User: The target is a DUF3299 domain-containing protein from Bacteroidales.

Target sequence: MKKVFFAIIFICCFCSVKAQKAIAWQALNDVTWKRSYVKALDGYYDVARFGASIEALNNKEILIKGFYVPIDMEGKIFALSKSPSNMCFFCGTGGIETVMEIFVKKGHKELKRVKTDKYIEIKGILRLNRNDPYHLMYMLYDAELVRVIK

Starting minibinder: QKEDQHPFLALLLGVTQFDYALERLEEETDDEEELEEIRSYRKFLKELSKAIEKTDDRKLIVEFQYELQGTDSFEEAIDIFEKLLRILEREE

Modelled complex:
């Protein structure tokens, strides 16, 4: 019985692997905007305040679906968007909570092969950007393509 | 170097997606006068995108991001984009 007991404990250790949090864009909607002093710009600007459920996702690995869209016209930098590119022309200037900046994992080449507007599933570490106006409010680090959906 | 070139990602995204919206209209429009207008504006947006990537004026870019967030129309966005390019060209 001692050998069976050790085997049960060993199996439970394998089951303790942290699971990814699969999220929908609705999990990222609880944001308010507060006029705050931004030292880097020497002025008052609207700064995102994330709700508690969003804060709980900070620094966690997430799994999310969205449209793969270029940030620049040369297609060097990409974002994940709630909307396809033909409906997203105000995403960068309004509705910025519906896009996520992508930092591709070193050595991961599969995302470079994904064409614009593919609907994909992607995983990575979510980082919240509270006050840096030079990056998007949602950042996905060590991003990897999970699958192309359509 | 790439990180230095893209501190303005929100505004750049907006300009890029606006060009893609015009690309769709260009594909769906048969009127030659409308096509000329669309193509002319797409050329303007490409010039604006390059100017945004080139500038060091971070405060100006953030101010225009906020101004664009207040727009609800295509015409207002065009006016703001044209104003921004004129300013960026003078700073060169």
């Amino acid at each position: 019985m001692k050998k069976v007991f050790f085997a049960i404990i060993f199996i439970c250790c394998f089951c303790s692997v942290k699971a990814q949090k699969a999220i929908a864009w609705q999990a990222l909607n609880d944001v308010t905007w507060k006029r705050s002093y931004v030292k880097a710009l020497d002025g008052y600007y609207d700064v995102a305040r994330f709700g508690a459920s969003i804060e709980a996702l900070n620094n966690k690995e997430i799994l999310i679906k969205g449209f793969y869209v270029p940030i620049d016209m040369e297609g060097k930098i990409f974002a994940l968007s709630k909307s396809p590119s033909n409906m997203c022309f105000f995403c960068g200037t309004g509705g910025i909570e519906t896009v996520m900046e992508i930092f591709v994992k070193k050595g991961h080449k599969e995302l470079k092969r994904v064409k614009t507007d593919k609907y994909i599933e992607i995983k990575g570490i979510l980082r919240l950007n509270r006050n840096d106006p030079y990056h998007l409010m949602y950042m996905l680090y060590d991003a990897e393509l999970v699958r192309v959906i359509k | 170097q790439k990180e230095d070139q893209h501190p303005f990602l929100a505004l750049l995204l907006g300009v890029t997606q606006f060009d893609y919206a015009l690309e769709r209209l260009e594909e769906e429009t048969d009127d030659e006068e409308e096509l000329e207008e669309i193509r002319s504006y797409r050329k303007f947006l490409k010039e604006l995108s390059k100017a945004i990537e080139k500038t060091d004026d971070r405060k100006l870019i953030v101010e225009f991001q906020y101004e664009l967030q207040g727009t609800d129309s295509f015409e207002e966005a065009i006016d703001i984009f044209e104003k921004l390019l004129r300013i960026l060209e003078r700073e060169e």

Expert: All structures and binding outcomes here are computed predictions, with no experiment behind them.

User: The first candidate changes the binder's leucine 13 to alanine, glutamine 17 to methionine, valine 62 to glutamate and tyrosine 66 to methionine. On the target, Leu13 touches Ile71, Cys91, Gly92 and Val99, Gln17 hydrogen-bonds to Pro70's backbone, Val62 meets Leu41 and Pro133, and Tyr66 meets Tyr45. What happens?

Expert: The modelled interface deteriorates, so the starting design remains the template, the best so far. Ala13 reaches only target Ile71, and Met17 gains nonpolar contacts but loses the hydrogen bond. Thinner packing at 13 may contribute, though four mutations share the result.

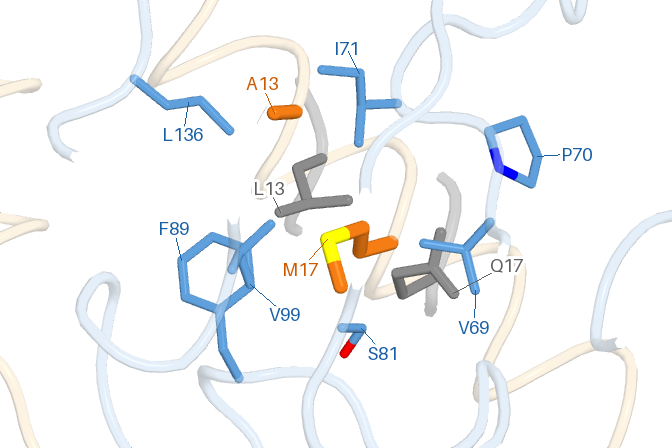
Glutamine 17 to methionine and leucine 13 to alanine near target Pro70, Ile71 and Phe89, with old side chains gray, new ones orange and target residues blue. Here and below, any dashes link polar atoms that lie close in one sampled model; the discussion ignores those that don't recur across predictions.

User: What about phenylalanine 8 to glutamate, phenylalanine 18 to leucine, glutamate 63 to glutamine and tyrosine 66 to arginine? Phe8 has no stable partner, Phe18 grazes target Phe89, and Glu63 grazes target Tyr45, against which Tyr66 rests.

Expert: This modelled interface also deteriorates. The binder shifts, and although Leu18 settles against target Phe89, Arg66 leaves Tyr45 and approaches target Arg35. Repulsion between those positive charges is one possible cause.

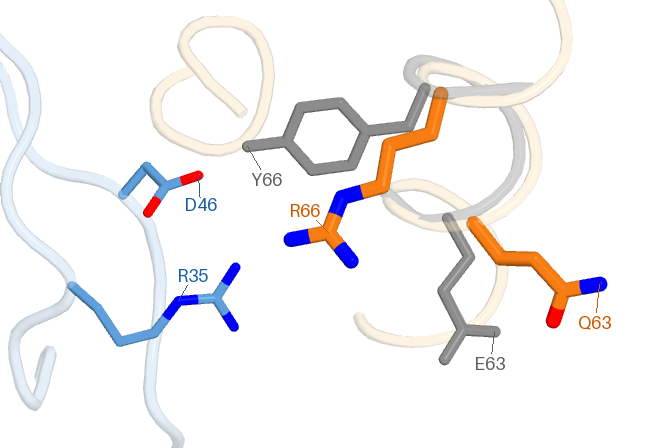
Tyrosine 66 to arginine and glutamate 63 to glutamine near target Arg35 and Asp46, with the old binder overlaid on the new pose.

User: Binder Ser49 lies against target Met73. How does serine 49 to threonine fare?

Expert: The modelled interface holds about level, and the template stays. Thr49 has no lasting contact. In a shifted pose, binder Phe8 takes over target Ile71 from Leu9, so gains may offset losses.

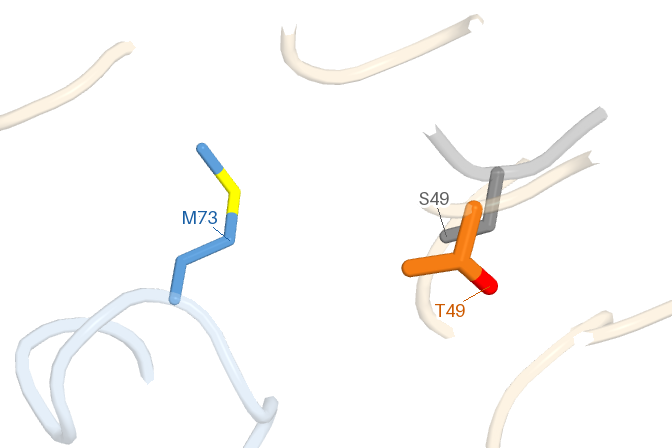
Serine 49 to threonine beside target Met73.

User: Suppose leucine 13 to alanine comes with arginine 24 to aspartate? Leu13 sits among target Ile71, Cys91, Gly92 and Val99, and Arg24 forms a salt bridge with target Asp117.

Expert: The modelled interface deteriorates sharply. The pose moves, Ala13 touches only target Ile71 and Phe89, and Asp24 has a hydrogen bond to target Asn86 but no salt bridge. Both candidates with Ala13 lose ground, suggesting that this position needs bulk, but the charge reversal could matter too.

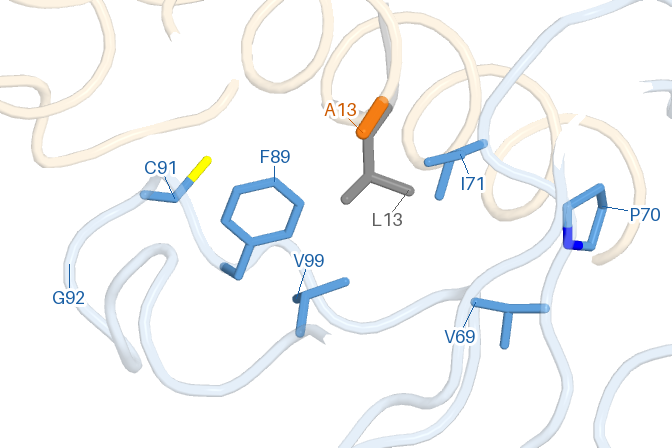
Leucine 13 to alanine amid target Ile71, Phe89, Cys91 and Val99.

User: Next come glutamine 17 to tryptophan, glutamate 53 to asparagine, tyrosine 66 to phenylalanine and threonine 71 to leucine. On the target, Gln17 contacts Pro70 and Cys88, Glu53 lies near the like-charged Asp72, Tyr66 meets Tyr45, and Thr71 skims Phe90.

Expert: There is a large deterioration in the modelled interface. Trp17 keeps the Pro70 hydrogen bond and contacts target Val69, Ser81, Ser85 and Phe89, while Phe66 moves to target Asp46 and binder Leu12 loses target Ile71. The indole may be too bulky here, but the contacts do not settle the cause.

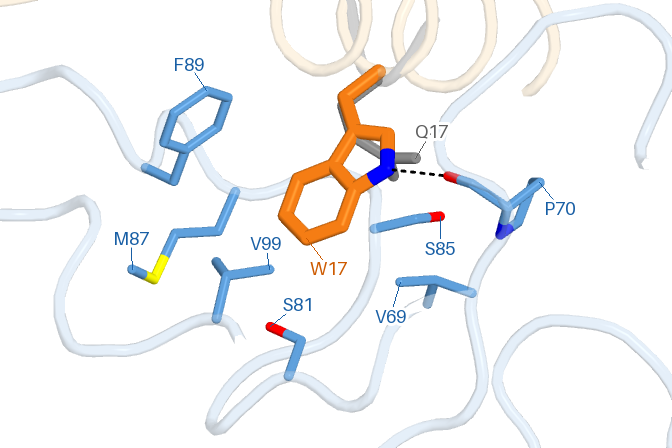
Glutamine 17 to tryptophan among target Val69, Pro70, Ser85 and Phe89.

User: And leucine 9 to isoleucine? Leu9 nestles against target Ile71, Glu101 and Leu136.

Expert: The modelled interface is essentially unchanged, as is the template. Ile9 retains those partners and adds target Ile77. This largely nonpolar patch apparently accepts either shape of a similarly sized aliphatic side chain.

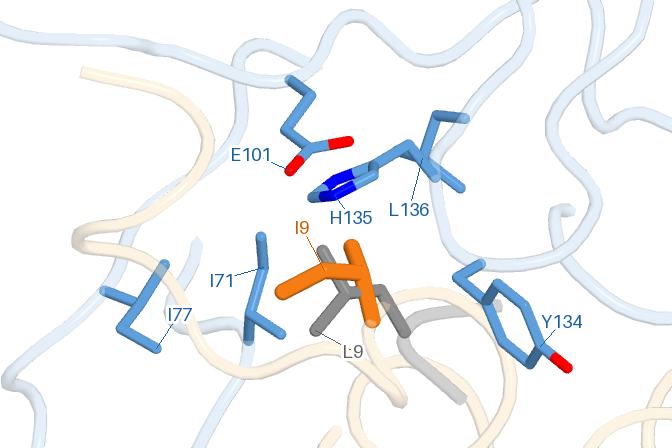
Leucine 9 to isoleucine near target Ile71, Ile77, Glu101 and Leu136.

User: What does threonine 16 to histidine do? Thr16 lies along target Pro70 to Met73, hydrogen-bonding to the backbone at Ile71 and Met73.

Expert: On its own, it makes the modelled interface deteriorate severely. His16 bonds to target Pro70's backbone instead, and both it and binder Leu12 lose target Ile71. Threonine's small hydroxyl-bearing side chain probably fits this loop in a way that an imidazole ring cannot.

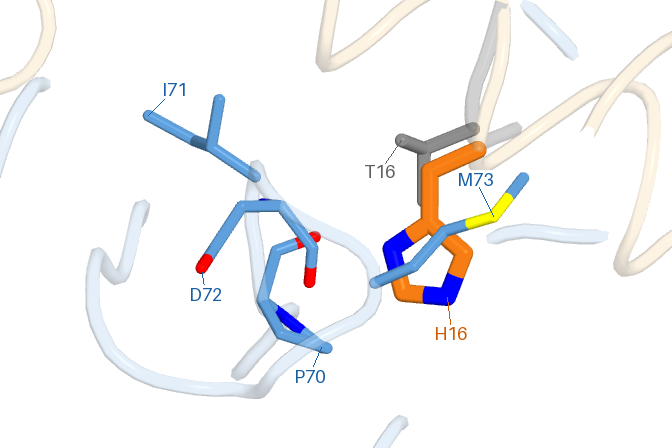
Threonine 16 to histidine against target Pro70, Ile71, Asp72 and Met73.

User: How about glycine 14 to valine with arginine 58 to phenylalanine? Gly14 is just within reach of target Phe89, Gly92 and Thr93, and Arg58 leans on target Tyr134.

Expert: The modelled interface improves, and this candidate becomes the template. Val14 rests on target Gly92 and Phe58 on target Leu41, in a shifted pose that gives up some hydrogen bonds at binder Leu13 and Thr16. Added nonpolar packing may outweigh that loss, and valine may steady the helix more than glycine does. Neither mutation is tested alone.

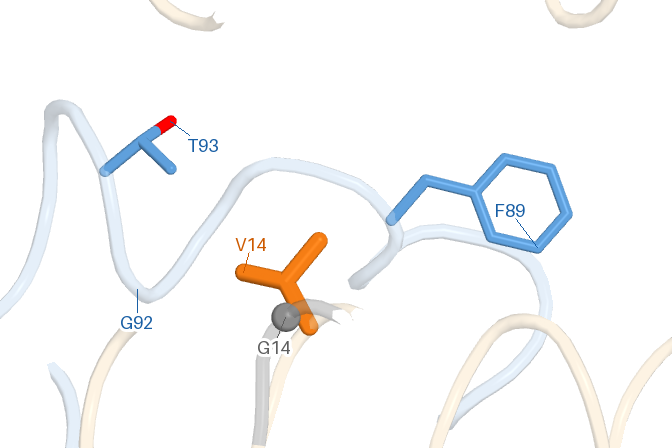
Glycine 14 to valine near target Phe89, Gly92 and Thr93.

User: What follows from leucine 9 to aspartate and aspartate 19 to proline? Leu9 now touches target Ile71, His135 and Leu136, and Asp19 touches target Met73.

Expert: The modelled interface deteriorates drastically, and the binder cannot be placed with confidence. With no reliable contacts to read, chemistry offers two suspects: a charge on a nonpolar patch, and a proline disrupting the binder's first helix.

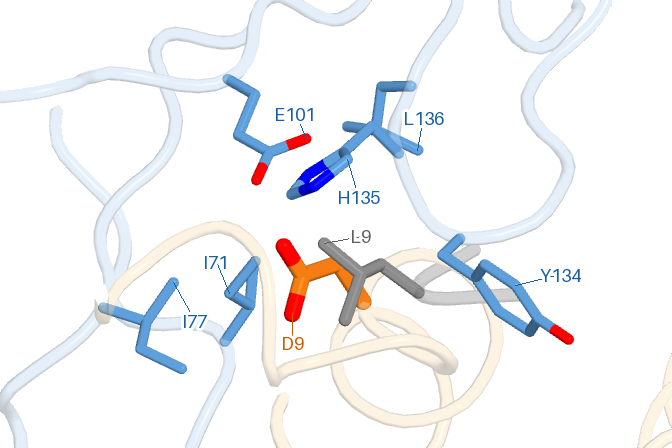
Leucine 9 to aspartate, shown with target Ile71, Glu101, His135 and Leu136.

User: Consider histidine 6 to methionine, leucine 9 to tyrosine, arginine 24 to tyrosine and lysine 46 to phenylalanine. On the target, His6 brushes Pro133 and Tyr134, Leu9 occupies the Ile71 patch, Arg24 pairs with Asp117, and Lys46 meets Met73.

Expert: The result is a deterioration of the modelled interface. Tyr9 reaches further, to target Ile77, Glu101 and Tyr134, Phe46 keeps Met73, and Met6 remains peripheral. Tyr24 finds no partner, so the missing salt bridge may contribute, as with Asp24.

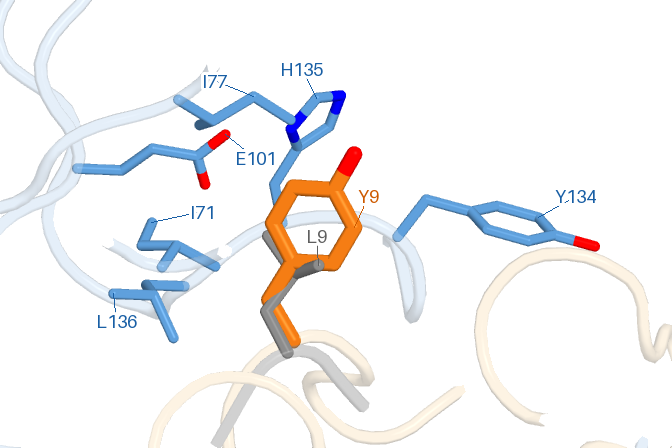
Leucine 9 to tyrosine among target Ile71, Ile77, Glu101 and Tyr134.

User: Binder Lys46 and Ser49 both contact target Met73. What of lysine 46 to arginine with serine 49 to asparagine?

Expert: Together they make the modelled interface deteriorate. Asn49 keeps Met73, but Arg46 nearly lets go, and as the pose moves binder Leu12 loses target Ile71 and Asp72. Reduced packing may be responsible, even though hydrogen bonds return at binder Leu13 and Thr16.

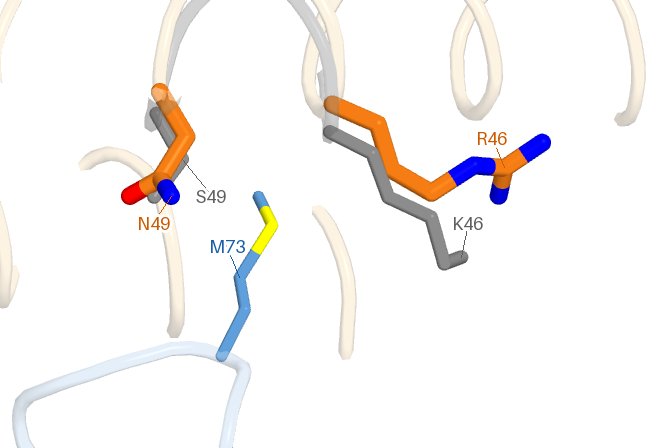
Serine 49 to asparagine and lysine 46 to arginine beside target Met73.

User: And leucine 45 to valine, where Leu45 only skirts target Met73?

Expert: The modelled interface stays much the same. Val45 makes firmer contact with Met73, but this nonpolar exchange seems to matter little, and the template keeps leucine.

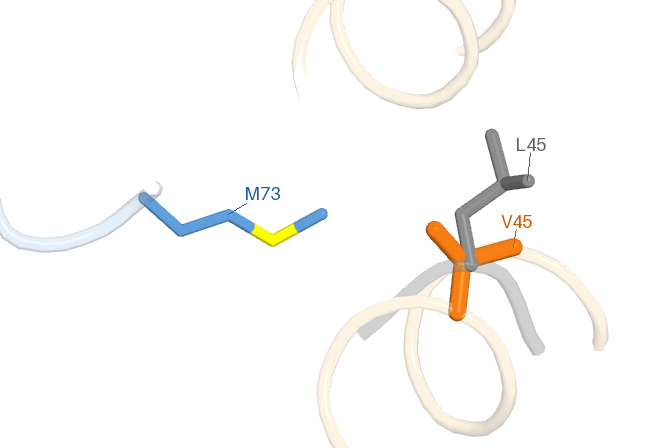
Leucine 45 to valine beside target Met73.

User: What happens with lysine 2 to arginine? Lys2, in the binder's N-terminal loop, has no consistent target partner.

Expert: The modelled interface improves, and Arg2 joins the template. It lies against target Trp33 and Asp46, hydrogen-bonds to the backbone of target Gly94 and forms a salt bridge with target Glu97. Since the charge is unchanged, the likely advantage is the flat guanidinium group, which can rest on a ring while donating several hydrogen bonds.

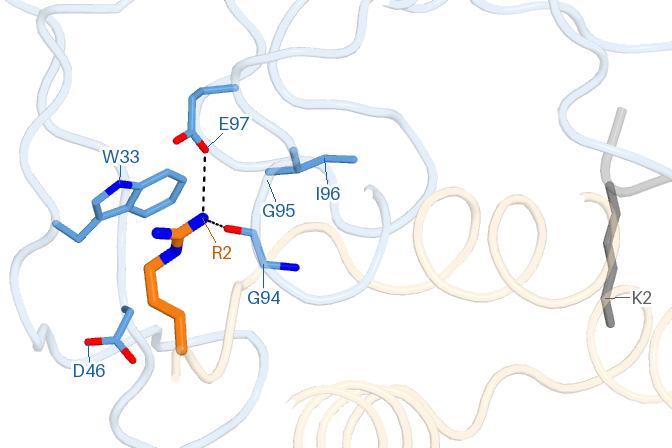
Lysine 2 to arginine near target Trp33, Asp46, Gly94 and Glu97, with the old binder overlaid on the new pose.

User: How do leucine 12 to tyrosine and phenylalanine 18 to tryptophan fare? Leu12 covers target Ile71 and Asp72, and Phe18 now sits against target Phe89 and Phe90.

Expert: Here the modelled interface deteriorates steeply. Tyr12 trades Asp72 for target Met73, and Trp18 hydrogen-bonds to Phe89's backbone but loses Phe90. The larger side chains may push the binder out of register, since the pose changes and binder Arg2 leaves target Trp33.

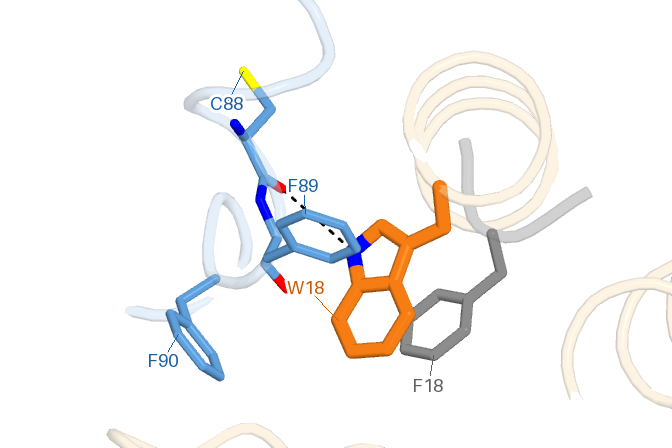
Phenylalanine 18 to tryptophan near target Cys88, Phe89 and Phe90.

User: Now take glutamate 3 to lysine, aspartate 4 to serine, histidine 6 to phenylalanine and lysine 46 to leucine. On the target, Glu3 pairs with Arg35 and bonds through its backbone to Asp46, and Asp4 grazes Trp33, Asp46 and Ile96. His6 now hydrogen-bonds to Asn129, Asp132 and His135, and Lys46 touches Met73.

Expert: The modelled interface improves, and all four mutations enter the template. Lys3 loses the salt bridge but keeps the backbone bonds and meets target Tyr45, while Ser4 remains marginal. Phe6 lies against target Ile96, Met137 and the stretch from Asn129 to Asp132, and Leu46 keeps Met73. Broader nonpolar packing and less negative charge near target Asp46 could both help, though no single mutation can be credited.

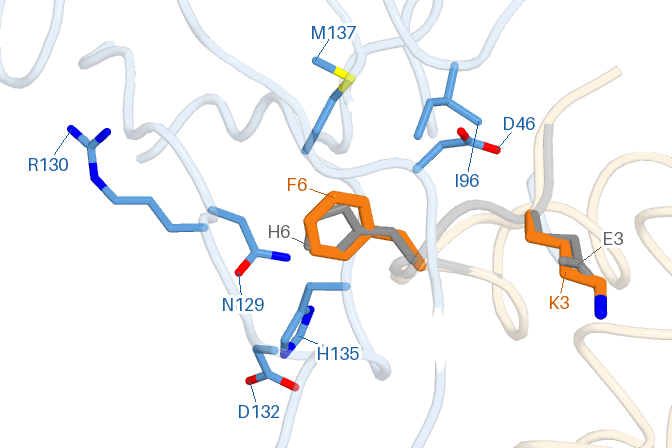
Histidine 6 to phenylalanine and glutamate 3 to lysine near target Asp46, Ile96, Asn129 and Met137.

User: What about phenylalanine 6 to aspartate, leucine 12 to methionine, aspartate 72 to valine and alanine 77 to leucine? Phe6 sits by target Ile96 and Met137, Leu12 covers target Ile71 and Asp72, the binder's own Asp72 skims target Phe90, and Ala77 has no regular partner.

Expert: A large deterioration of the modelled interface follows. Asp6 moves to target Pro133, Tyr134 and His135, Met12 makes only glancing contact, and Val72 and Leu77 engage nothing steadily. Binder Arg2 loses its salt bridge and Lys3 a backbone bond, so removing the ring at 6 may unseat the whole N-terminal loop.

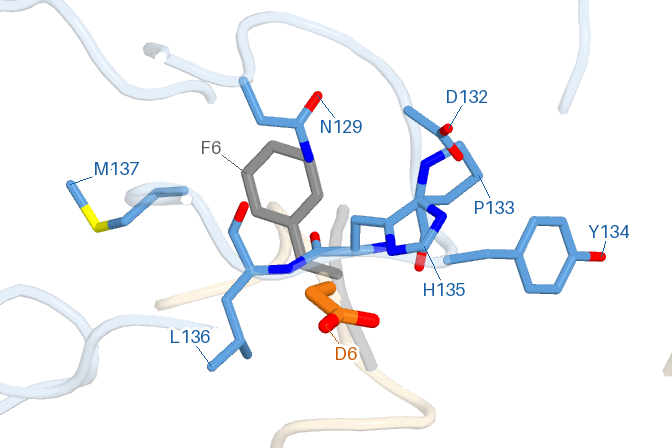
Phenylalanine 6 to aspartate near target Asn129, Pro133, Tyr134 and Met137.

User: Which design is best overall, and what does this target want?

Expert: The best carries Arg2, Lys3, Ser4, Phe6, Val14, Leu46 and Phe58. Its modelled interface is confidently placed and greatly improved over the start.

Final sequence: QRKSQFPFLALLLVVTQFDYALERLEEETDDEEELEEIRSYRKFLLELSKAIEKTDDFKLIVEFQYELQGTDSFEEAIDIFEKLLRILEREE

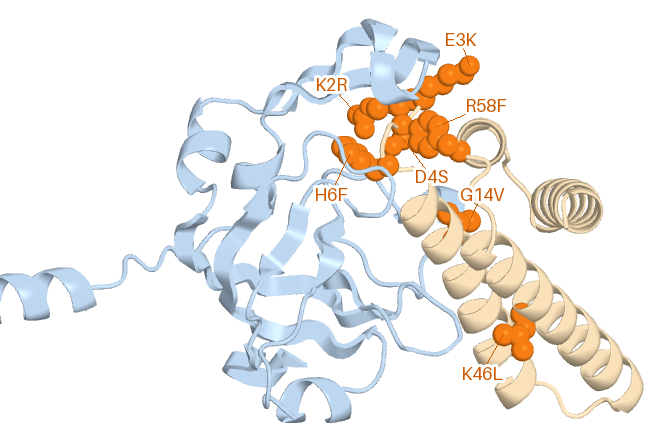
The final complex, with the target pale blue, the binder pale orange and side chains that differ from the start as orange spheres.

The predictions favor a binder helix fitted along target Pro70 to Met73, with leucine or isoleucine at binder position 9, leucines at 12 and 13, and threonine at 16 to hydrogen-bond with the target backbone. Binder Phe18 meets target Phe89 and Phe90, Leu45, Leu46 and Ser49 surround target Met73, and Phe58 lies against target Leu41, Tyr45 and Pro133.

In the binder's N-terminal loop, they favor arginine at 2 for target Trp33 and Glu97, backbone pairing from 3 to target Asp46, and phenylalanine at 6 for target Ile96 and Met137. The evidence is clearest for Arg2 and Thr16, each tested by a single mutation.

They disfavor histidine at binder position 16. Less certainly, because these mutations come in groups, they argue against alanine at 13, aspartate at 6 or 9, proline at 19, larger rings at 12, 17 or 18, and replacing Arg24, although its salt bridge is absent from the final model.